Minibinder variants against a bacterial RNA methyltransferase

Target RNA methyltransferase: MAFDEGLAERIRDVLVKTPRITERRMFGGVAFLSDGHMFVGLIGDVLMARVGPEYYAAALERKYVREMDFTGKPMKGYVYVDPAGIAGDEELEEWVMRCRAFVKTLPPKHENEPVPKIRKAKRAKARSTAR

Starting binder: DEEAEEEADAILDNPTDEDTFVLADLIFLVMMSPPRMWRARVRRLQRAFERYVRQGGFAALSSRGARRRARRFFRVVIRRVLRPLRRLLRAARR

Computed backbone of the complex, before any changes:
């Protein structure tokens, strides 16, 4: 197992009353999805957080936050939160629920669909984050 | 193919926010695939990527650039996503 099982359990606890959440293993970690959109995940004990383009700059000003740049450059709307930034339950809850609130603004999709099929008409209009 | 960093060059030049969005989805889906299925999953994701490009994504990577971008993206996903994530995991703790 390449992720902190205790941290994953804490995330599950935050989401216990949240509908339409799925959890999927991934190499190096675990991902949590809401209506098919990944919104948080874990690699080891580091939180992957999809905060969205609107909150992105503010998120980066918070302590223990780093740009998610595994593609070779920063991915707007995605950050890593190091363990110190999610040590407290209130902090973890705030991150988890913030990211879930962001993806709730997106058109639902099938969680196995790699690329939206007709996003230009409907799903891409979501919240100016789609562009 | 050791030039992957430049070939990931800006991950497809000047992606829009939507292009980055789609790219992230593709990468996470590769990451969520069982390792034994990655080859087949990547082929499916490549086809999905090509559909997105045909819809106008990545400024329609037009012509044979589209095909080349698909190849490079595909290679980048396998080599760049997986390898950088392992390094990131090592840096974090694992």
């Amino acid at each position: 197992m390449a992720f902190d099982e205790g941290l994953a359990e804490r995330i599950r606890d935050v989401l216990v009353k949240t509908p339409r959440i799925t959890e999927r293993r991934m190499f190096g970690g675990v991902a949590f999805l809401s209506d098919g959109h990944m919104f948080v995940g874990l690699i080891g004990d580091v939180l992957m957080a999809r905060v969205g383009p609107e909150y992105y700059a503010a998120a980066l000003e918070r302590k223990y936050v780093r740009e998610m740049d595994f593609t070779g450059k920063p991915m707007k709307g995605y950050v890593y939160v190091d363990p110190a930034g999610i040590a407290g339950d209130e902090e973890l809850e705030e991150w988890v629920m913030r990211c879930r609130a962001f993806v709730k603004t997106l058109p639902p999709k099938h969680e196995n669909e790699p690329v939206p099929k007709i996003r230009k008409a409907k799903r891409a209009k979501a919240r100016s984050t789609a562009r | 193919d050791e030039e992957a960093e430049e070939e990931a060059d800006a991950i497809l030049d000047n992606p829009t926010d939507e292009d980055t969005f789609v790219l992230a989805d593709l990468i996470f889906l590769v990451m969520m695939s069982p390792p034994r299925m990655w080859r087949a999953r990547v082929r499916r994701l490549q086809r999905a990527f090509e559909r997105y490009v045909r819809q106008g994504g990545f400024a329609a990577l037009s012509s044979r650039g589209a095909r080349r971008r698909a190849r490079r993206f595909f290679r980048v996903v396998i080599r760049r996503v997986l390898r950088p994530l392992r390094r990131l995991l090592r840096a974090a703790r694992r």

The target site combines strand residues (Met26, Met38, Ile43, Met48, Tyr78) with loops carrying Phe27, Asp69 to Lys76, and Pro114. The binder's helix 2 lies across this largely hydrophobic surface, with further contacts from helices 1, 3 and 4. All structures and binding effects described here are computed, not measured. Each trial mutates the parent, meaning the best binder so far.

Trial 1 combines Met31→Trp in helix 2 with Ser63→Gly in a loop, and the predicted effect is positive. Trp31 keeps methionine's contact with target Met26 and backbone hydrogen bond with Phe27. It adds contacts with target Phe27, Ile43, Met48 and Phe70, and its side chain hydrogen-bonds to the Phe27 backbone. Position 63 has no steady target contact, but neither mutation is tested alone. Both carry forward.

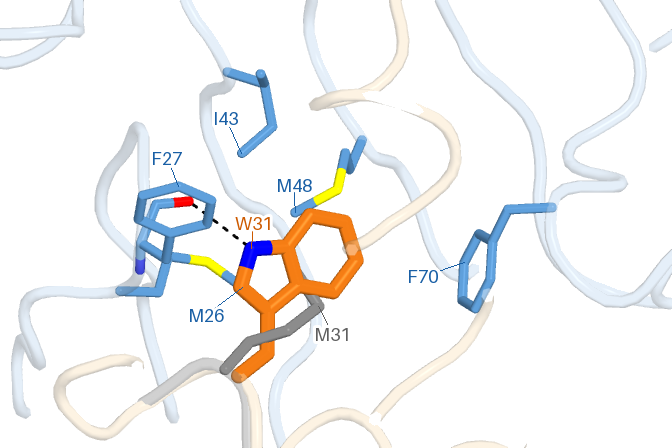
Met31→Trp beside target Met26, Phe27, Ile43, Met48 and Phe70, with the old side chain gray, the new one orange and the target blue. The close-ups each come from a single predicted structure, whose polar contacts are dashed; the text goes by what most predictions agree on, which may be fewer bonds.

Trial 2, Ala24→Arg in helix 2, is predicted to weaken binding greatly. Ala24 rests against target Tyr78, probably leaving too little room for a long, charged side chain. The variant cannot be placed reliably on the target.

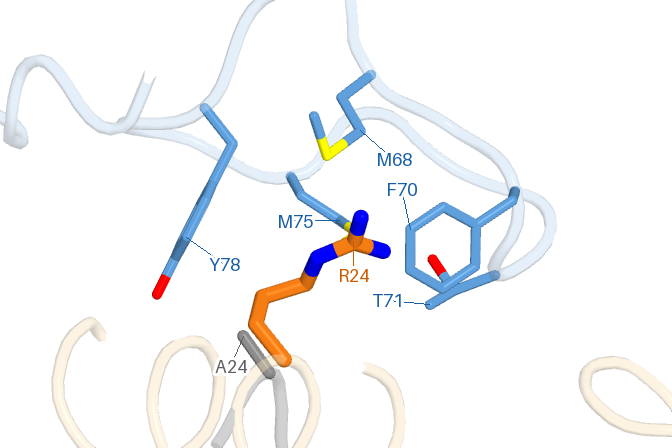
Ala24→Arg overlaid on the parent's pose, near target Phe70, Met75 and Tyr78.

Trial 3 makes Asp25→Tyr, Tyr52→Met, Arg86→Tyr and Ala92→Trp, a set strongly disfavored by the calculation. In the parent, Asp25 skims target Arg50, Lys109 and Pro114, while binder Arg86 hydrogen-bonds to the target's Phe70 backbone. Aromatic rings may suit these places poorly, but no dependable complex emerges to show it.

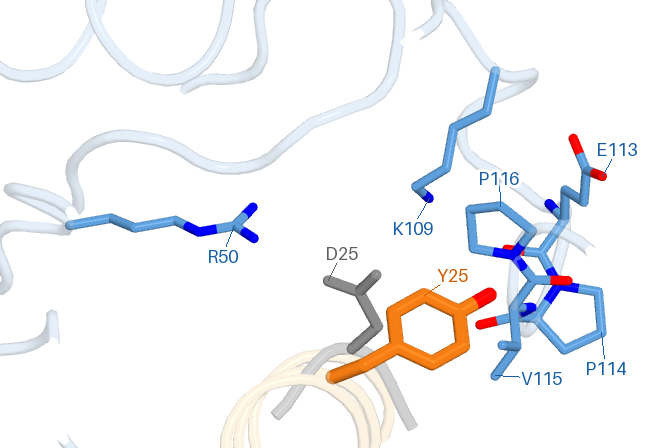
Asp25→Tyr overlaid on the parent's pose, near target Arg50, Lys109 and Pro114.

With Trp31→Val in trial 4, the modelled interface deteriorates sharply. Valine retains only target Met26 and the backbone bond to Phe27, and the binder shifts, losing helix 1's hydrogen bonds to target Lys73. A short, branched side chain apparently cannot reach far enough into this hydrophobic patch.

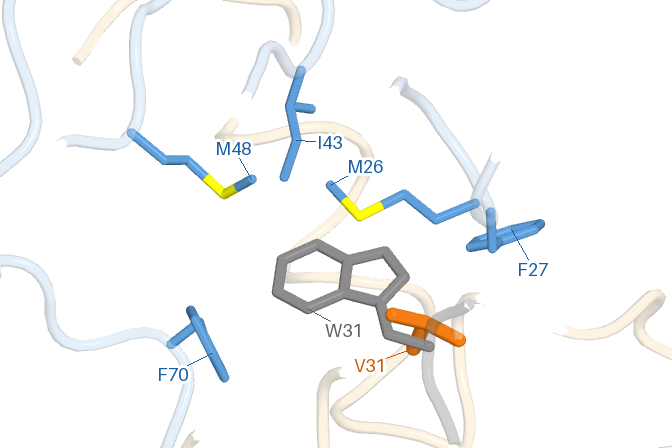
Trp31→Val among target Met26, Phe27, Ile43, Met48 and Phe70.

Trial 5 pairs Trp38→Ala in helix 3 with Leu88→Ala in helix 4 and is predicted to impair binding severely. Both original side chains lean on target Phe27, so trimming them probably uncovers its ring. The variant's placement is uncertain.

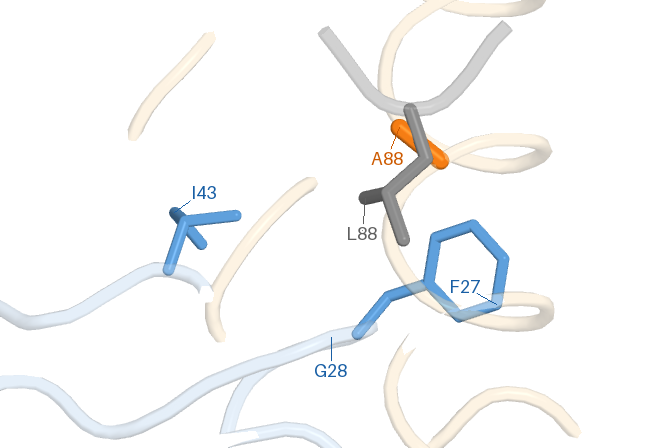
Leu88→Ala overlaid on the parent's pose, near target Phe27, Gly28 and Ile43.

For trial 6, Met32→Ile in helix 2, the predicted effect is negative. Methionine lies against target Arg24, Ala31 and Leu33, whereas isoleucine only grazes that area. A flexible, unbranched chain seems to fit these strands better.

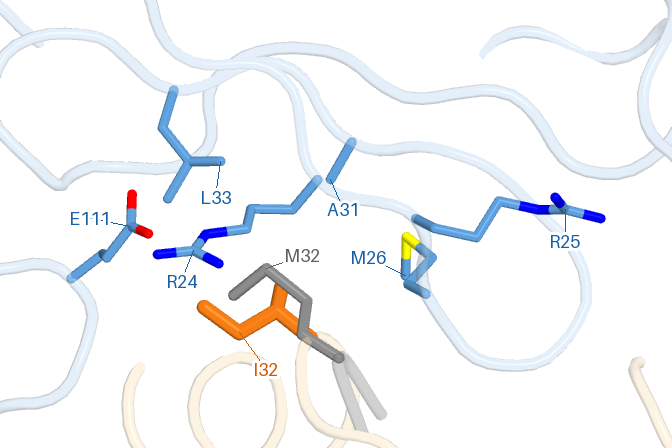
Met32→Ile beside target Arg24, Met26, Ala31 and Leu33.

Trial 7, Pro84→Lys in helix 4, is predicted to strengthen binding. Proline has no lasting target contact, but lysine forms a salt bridge with target Asp69 and lies along Phe70. The binder shifts, and helix 1 trades its backbone bonds to target Lys73 for packing. Charge pairing probably helps, as may removing a proline from a helix. This becomes the parent.

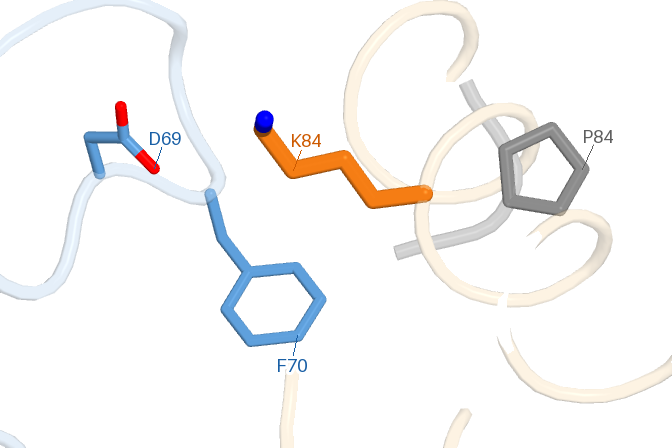
Pro84→Lys beside target Asp69 and Phe70, with the old binder overlaid on the new pose.

In trial 8, Phe21→Trp and Arg80→Tyr have a strongly negative predicted effect. Binder residue 21 leaves target Pro53 and Phe102 for Met38 to Gly41 and Met48. Binder Tyr80 still touches target Thr71 but lacks arginine's hydrogen bond to its backbone. Either change could be responsible.

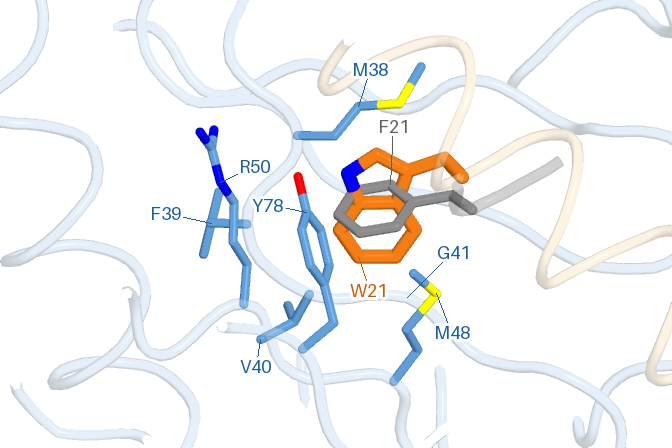
Phe21→Trp near target Met38, Val40 and Met48, with the old binder overlaid on the new pose.

Trial 9, Ala59→Glu, leaves predicted binding about the same. Neither side chain at this loop position engages the target consistently, and the parent stays.

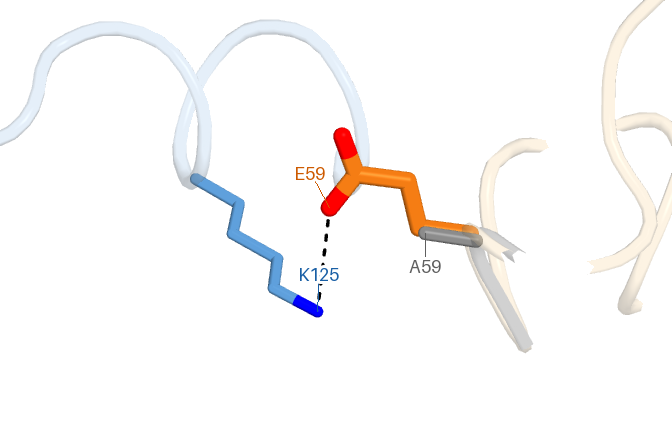
Ala59→Glu shown with target Lys125.

Trial 10 makes Trp31→Met, Arg41→Leu, Arg54→Ala and Ile78→Met, and the modelled interface improves. Met31 gives up tryptophan's side-chain interactions with target Phe27 but keeps the backbone bond and the contacts with Met26, Ile43, Met48 and Phe70. Binder Phe21 gains target Tyr78, and binder Phe28 gains target Met48 and Met68. The other mutated positions, in helices 3 and 4, have no steady target contact and might act through the fold. No single mutation can be credited, and all four carry forward.

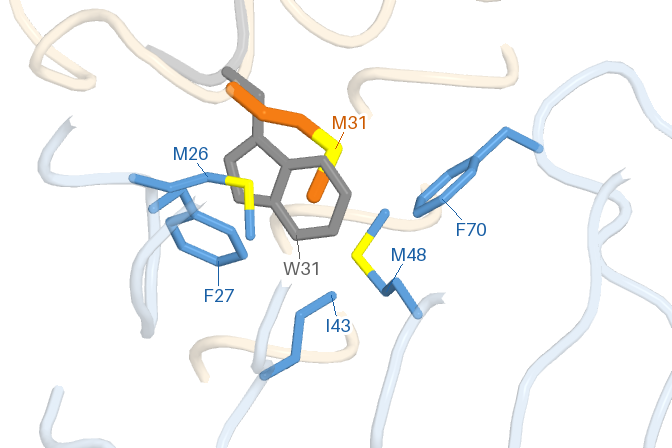
Trp31→Met among target Met26, Phe27, Ile43, Met48 and Phe70.

Trial 11 combines Asp9→Asn, Ala48→Leu, Val81→Leu and Leu89→Tyr, with an essentially neutral predicted effect. Each position keeps its target partner. Leu48 adds target Val115, perhaps offset by losses elsewhere, such as binder Met31's contact with target Ile43. None is retained.

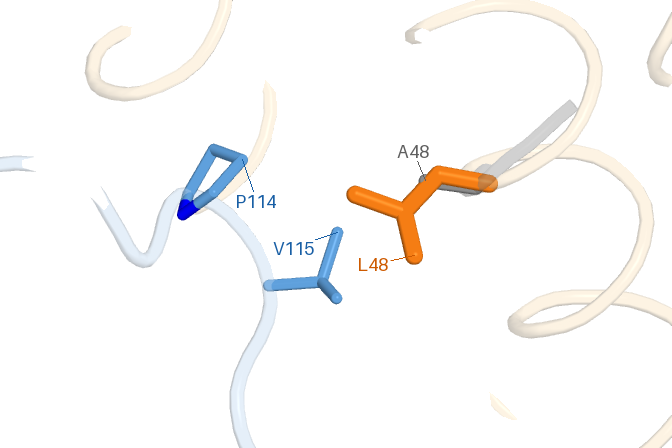
Ala48→Leu beside target Pro114 and Val115.

Trial 12 introduces Asp17→His, Phe28→Leu, Arg80→His and Leu88→Ile, and is predicted to weaken binding greatly. His17 loses the salt bridge to target Lys76, and Leu28 keeps target Met38 but not Met48, Met68 or Tyr78. Binder His80 lacks the bond to target Thr71, while binder residue 88 moves from target Phe27 to Ile43 and Phe70. The losses plausibly add up.

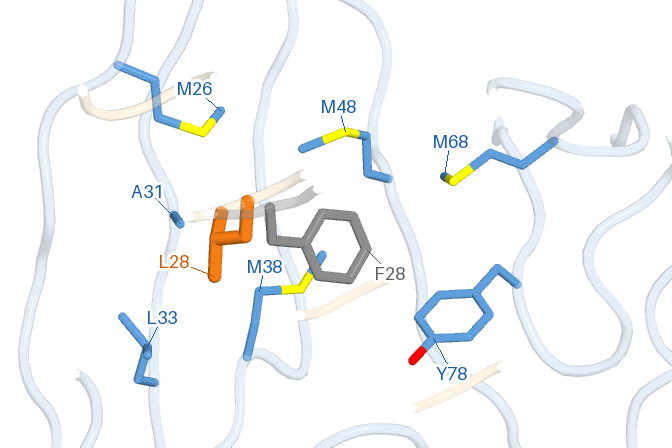
Phe28→Leu among target Met38, Met48, Met68 and Tyr78.

Trial 13, Met32→Tyr, is disfavored by the calculation. Contacts with target Arg24 and Met26 vanish, and the binder sits differently, with tyrosine just brushing target Val46. The rigid ring may not fit where methionine does.

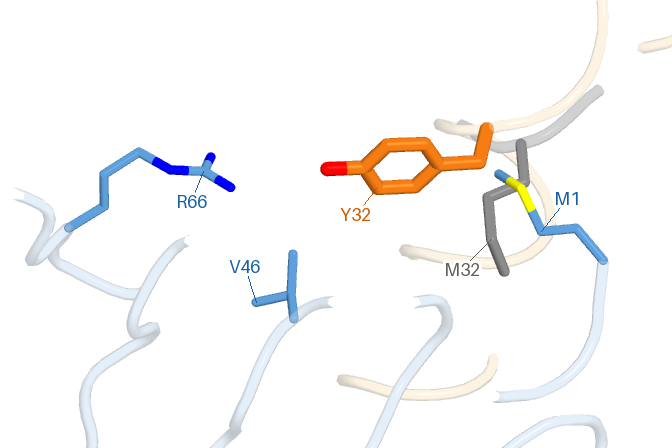
Met32→Tyr near target Met1, Val46 and Arg66, with the old binder overlaid on the new pose.

In trial 14, Leu89→Asp and Ala92→Ile leave predicted binding roughly unchanged. Residue 89 still meets target Phe27, and residue 92 exchanges target Met1 for Ala2 and Gly28. This end of helix 4 appears tolerant, and the parent stays.

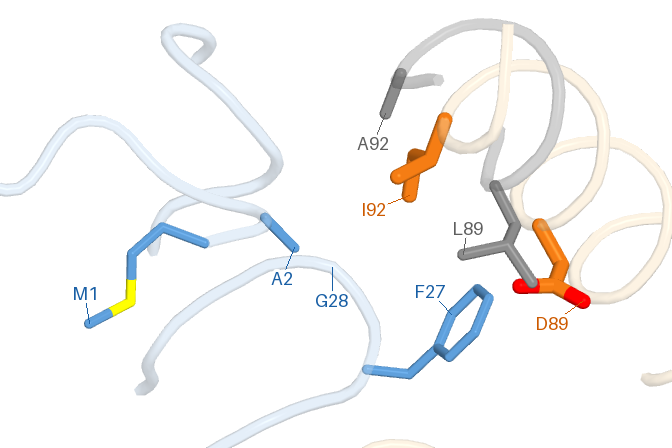
Leu89→Asp and Ala92→Ile beside target Met1, Ala2, Phe27 and Gly28.

Trial 15 pairs Met32→Glu with Lys84→Arg and is predicted to impair binding. In an altered pose, Arg84 preserves the salt bridge to target Asp69 and bonds to its backbone, but binder Glu32 loses target Arg24 and Met26. Losing methionine is the likelier cause, given the other trials at position 32.

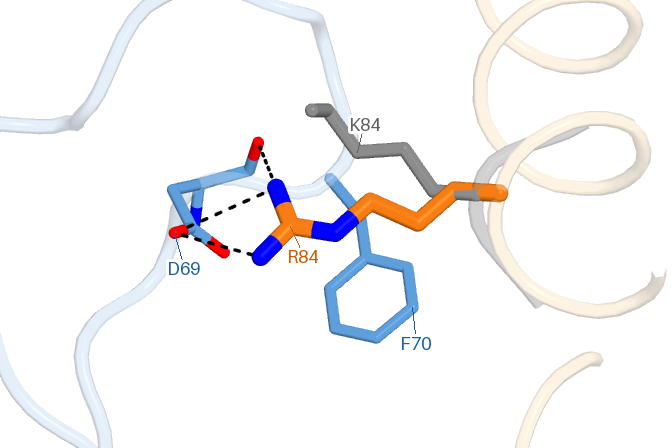
Lys84→Arg beside target Asp69 and Phe70, with the old binder overlaid on the new pose.

With Leu29→Asn in trial 16, the modelled interface deteriorates markedly. This helix 2 leucine nestles against target Asn112 and Pro114, whereas asparagine holds neither. The binder shifts, and its Phe21 loses target Pro53 and Tyr78. Nonpolar contact here probably helps seat the helix.

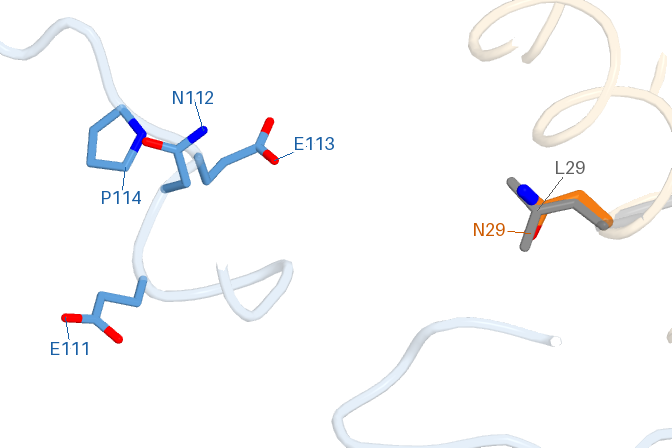
Leu29→Asn beside target Glu111 to Pro114.

Trial 17 makes Tyr52→Ile in helix 3 and Arg80→Leu in helix 4, and the predicted effect is strongly negative. The pose changes, with residue 52 leaving target Val115, Pro116 and Ile118 for Phe27. Binder Leu80 touches target Thr71 without the hydrogen bond. Either loss may matter.

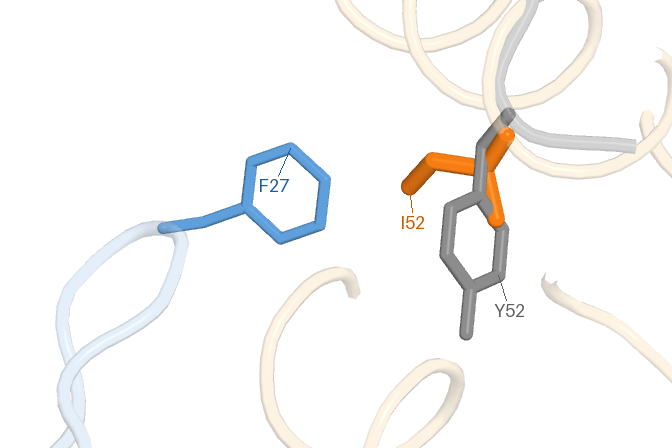
Tyr52→Ile beside target Phe27, with the old binder overlaid on the new pose.

The best design comes from trial 10 and is predicted to bind far better than the start. It carries Arg41→Leu, Arg54→Ala, Ser63→Gly, Ile78→Met and Pro84→Lys, with methionine back at position 31.

Final binder: DEEAEEEADAILDNPTDEDTFVLADLIFLVMMSPPRMWRALVRRLQRAFERYVAQGGFAALSGRGARRRARRFFRVVMRRVLRKLRRLLRAARR

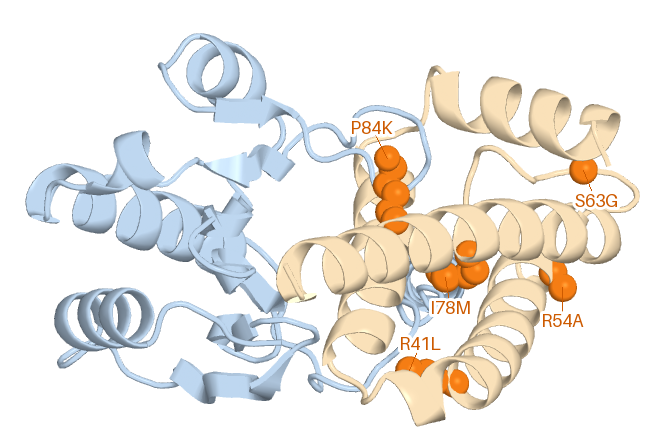
The final complex, with the target pale blue, the binder pale orange and side chains that differ from the start as orange spheres.

The predictions favor a binder built around a hydrophobic helix 2. It needs a small residue at 24 against target Tyr78, leucine at 29 against target Pro114, and flexible methionine at 32 beside target Arg24. Position 31 suits methionine or tryptophan, both long enough to reach target Ile43, Met48 and Phe70. On helix 4, lysine at 84 is favored opposite target Asp69.

Less directly, the combined trials support keeping the binder's Phe21, Phe28 and Tyr52 for aromatic packing, its Trp38 and Leu88 around target Phe27, and its Asp17 and Arg80 as polar partners for target Lys76 and Thr71. Binder positions 59, 89 and 92 appear more forgiving. The calculation argues against a large charged residue at 24, a small polar one at 29, a short one at 31, and branched, aromatic or probably acidic replacements at 32.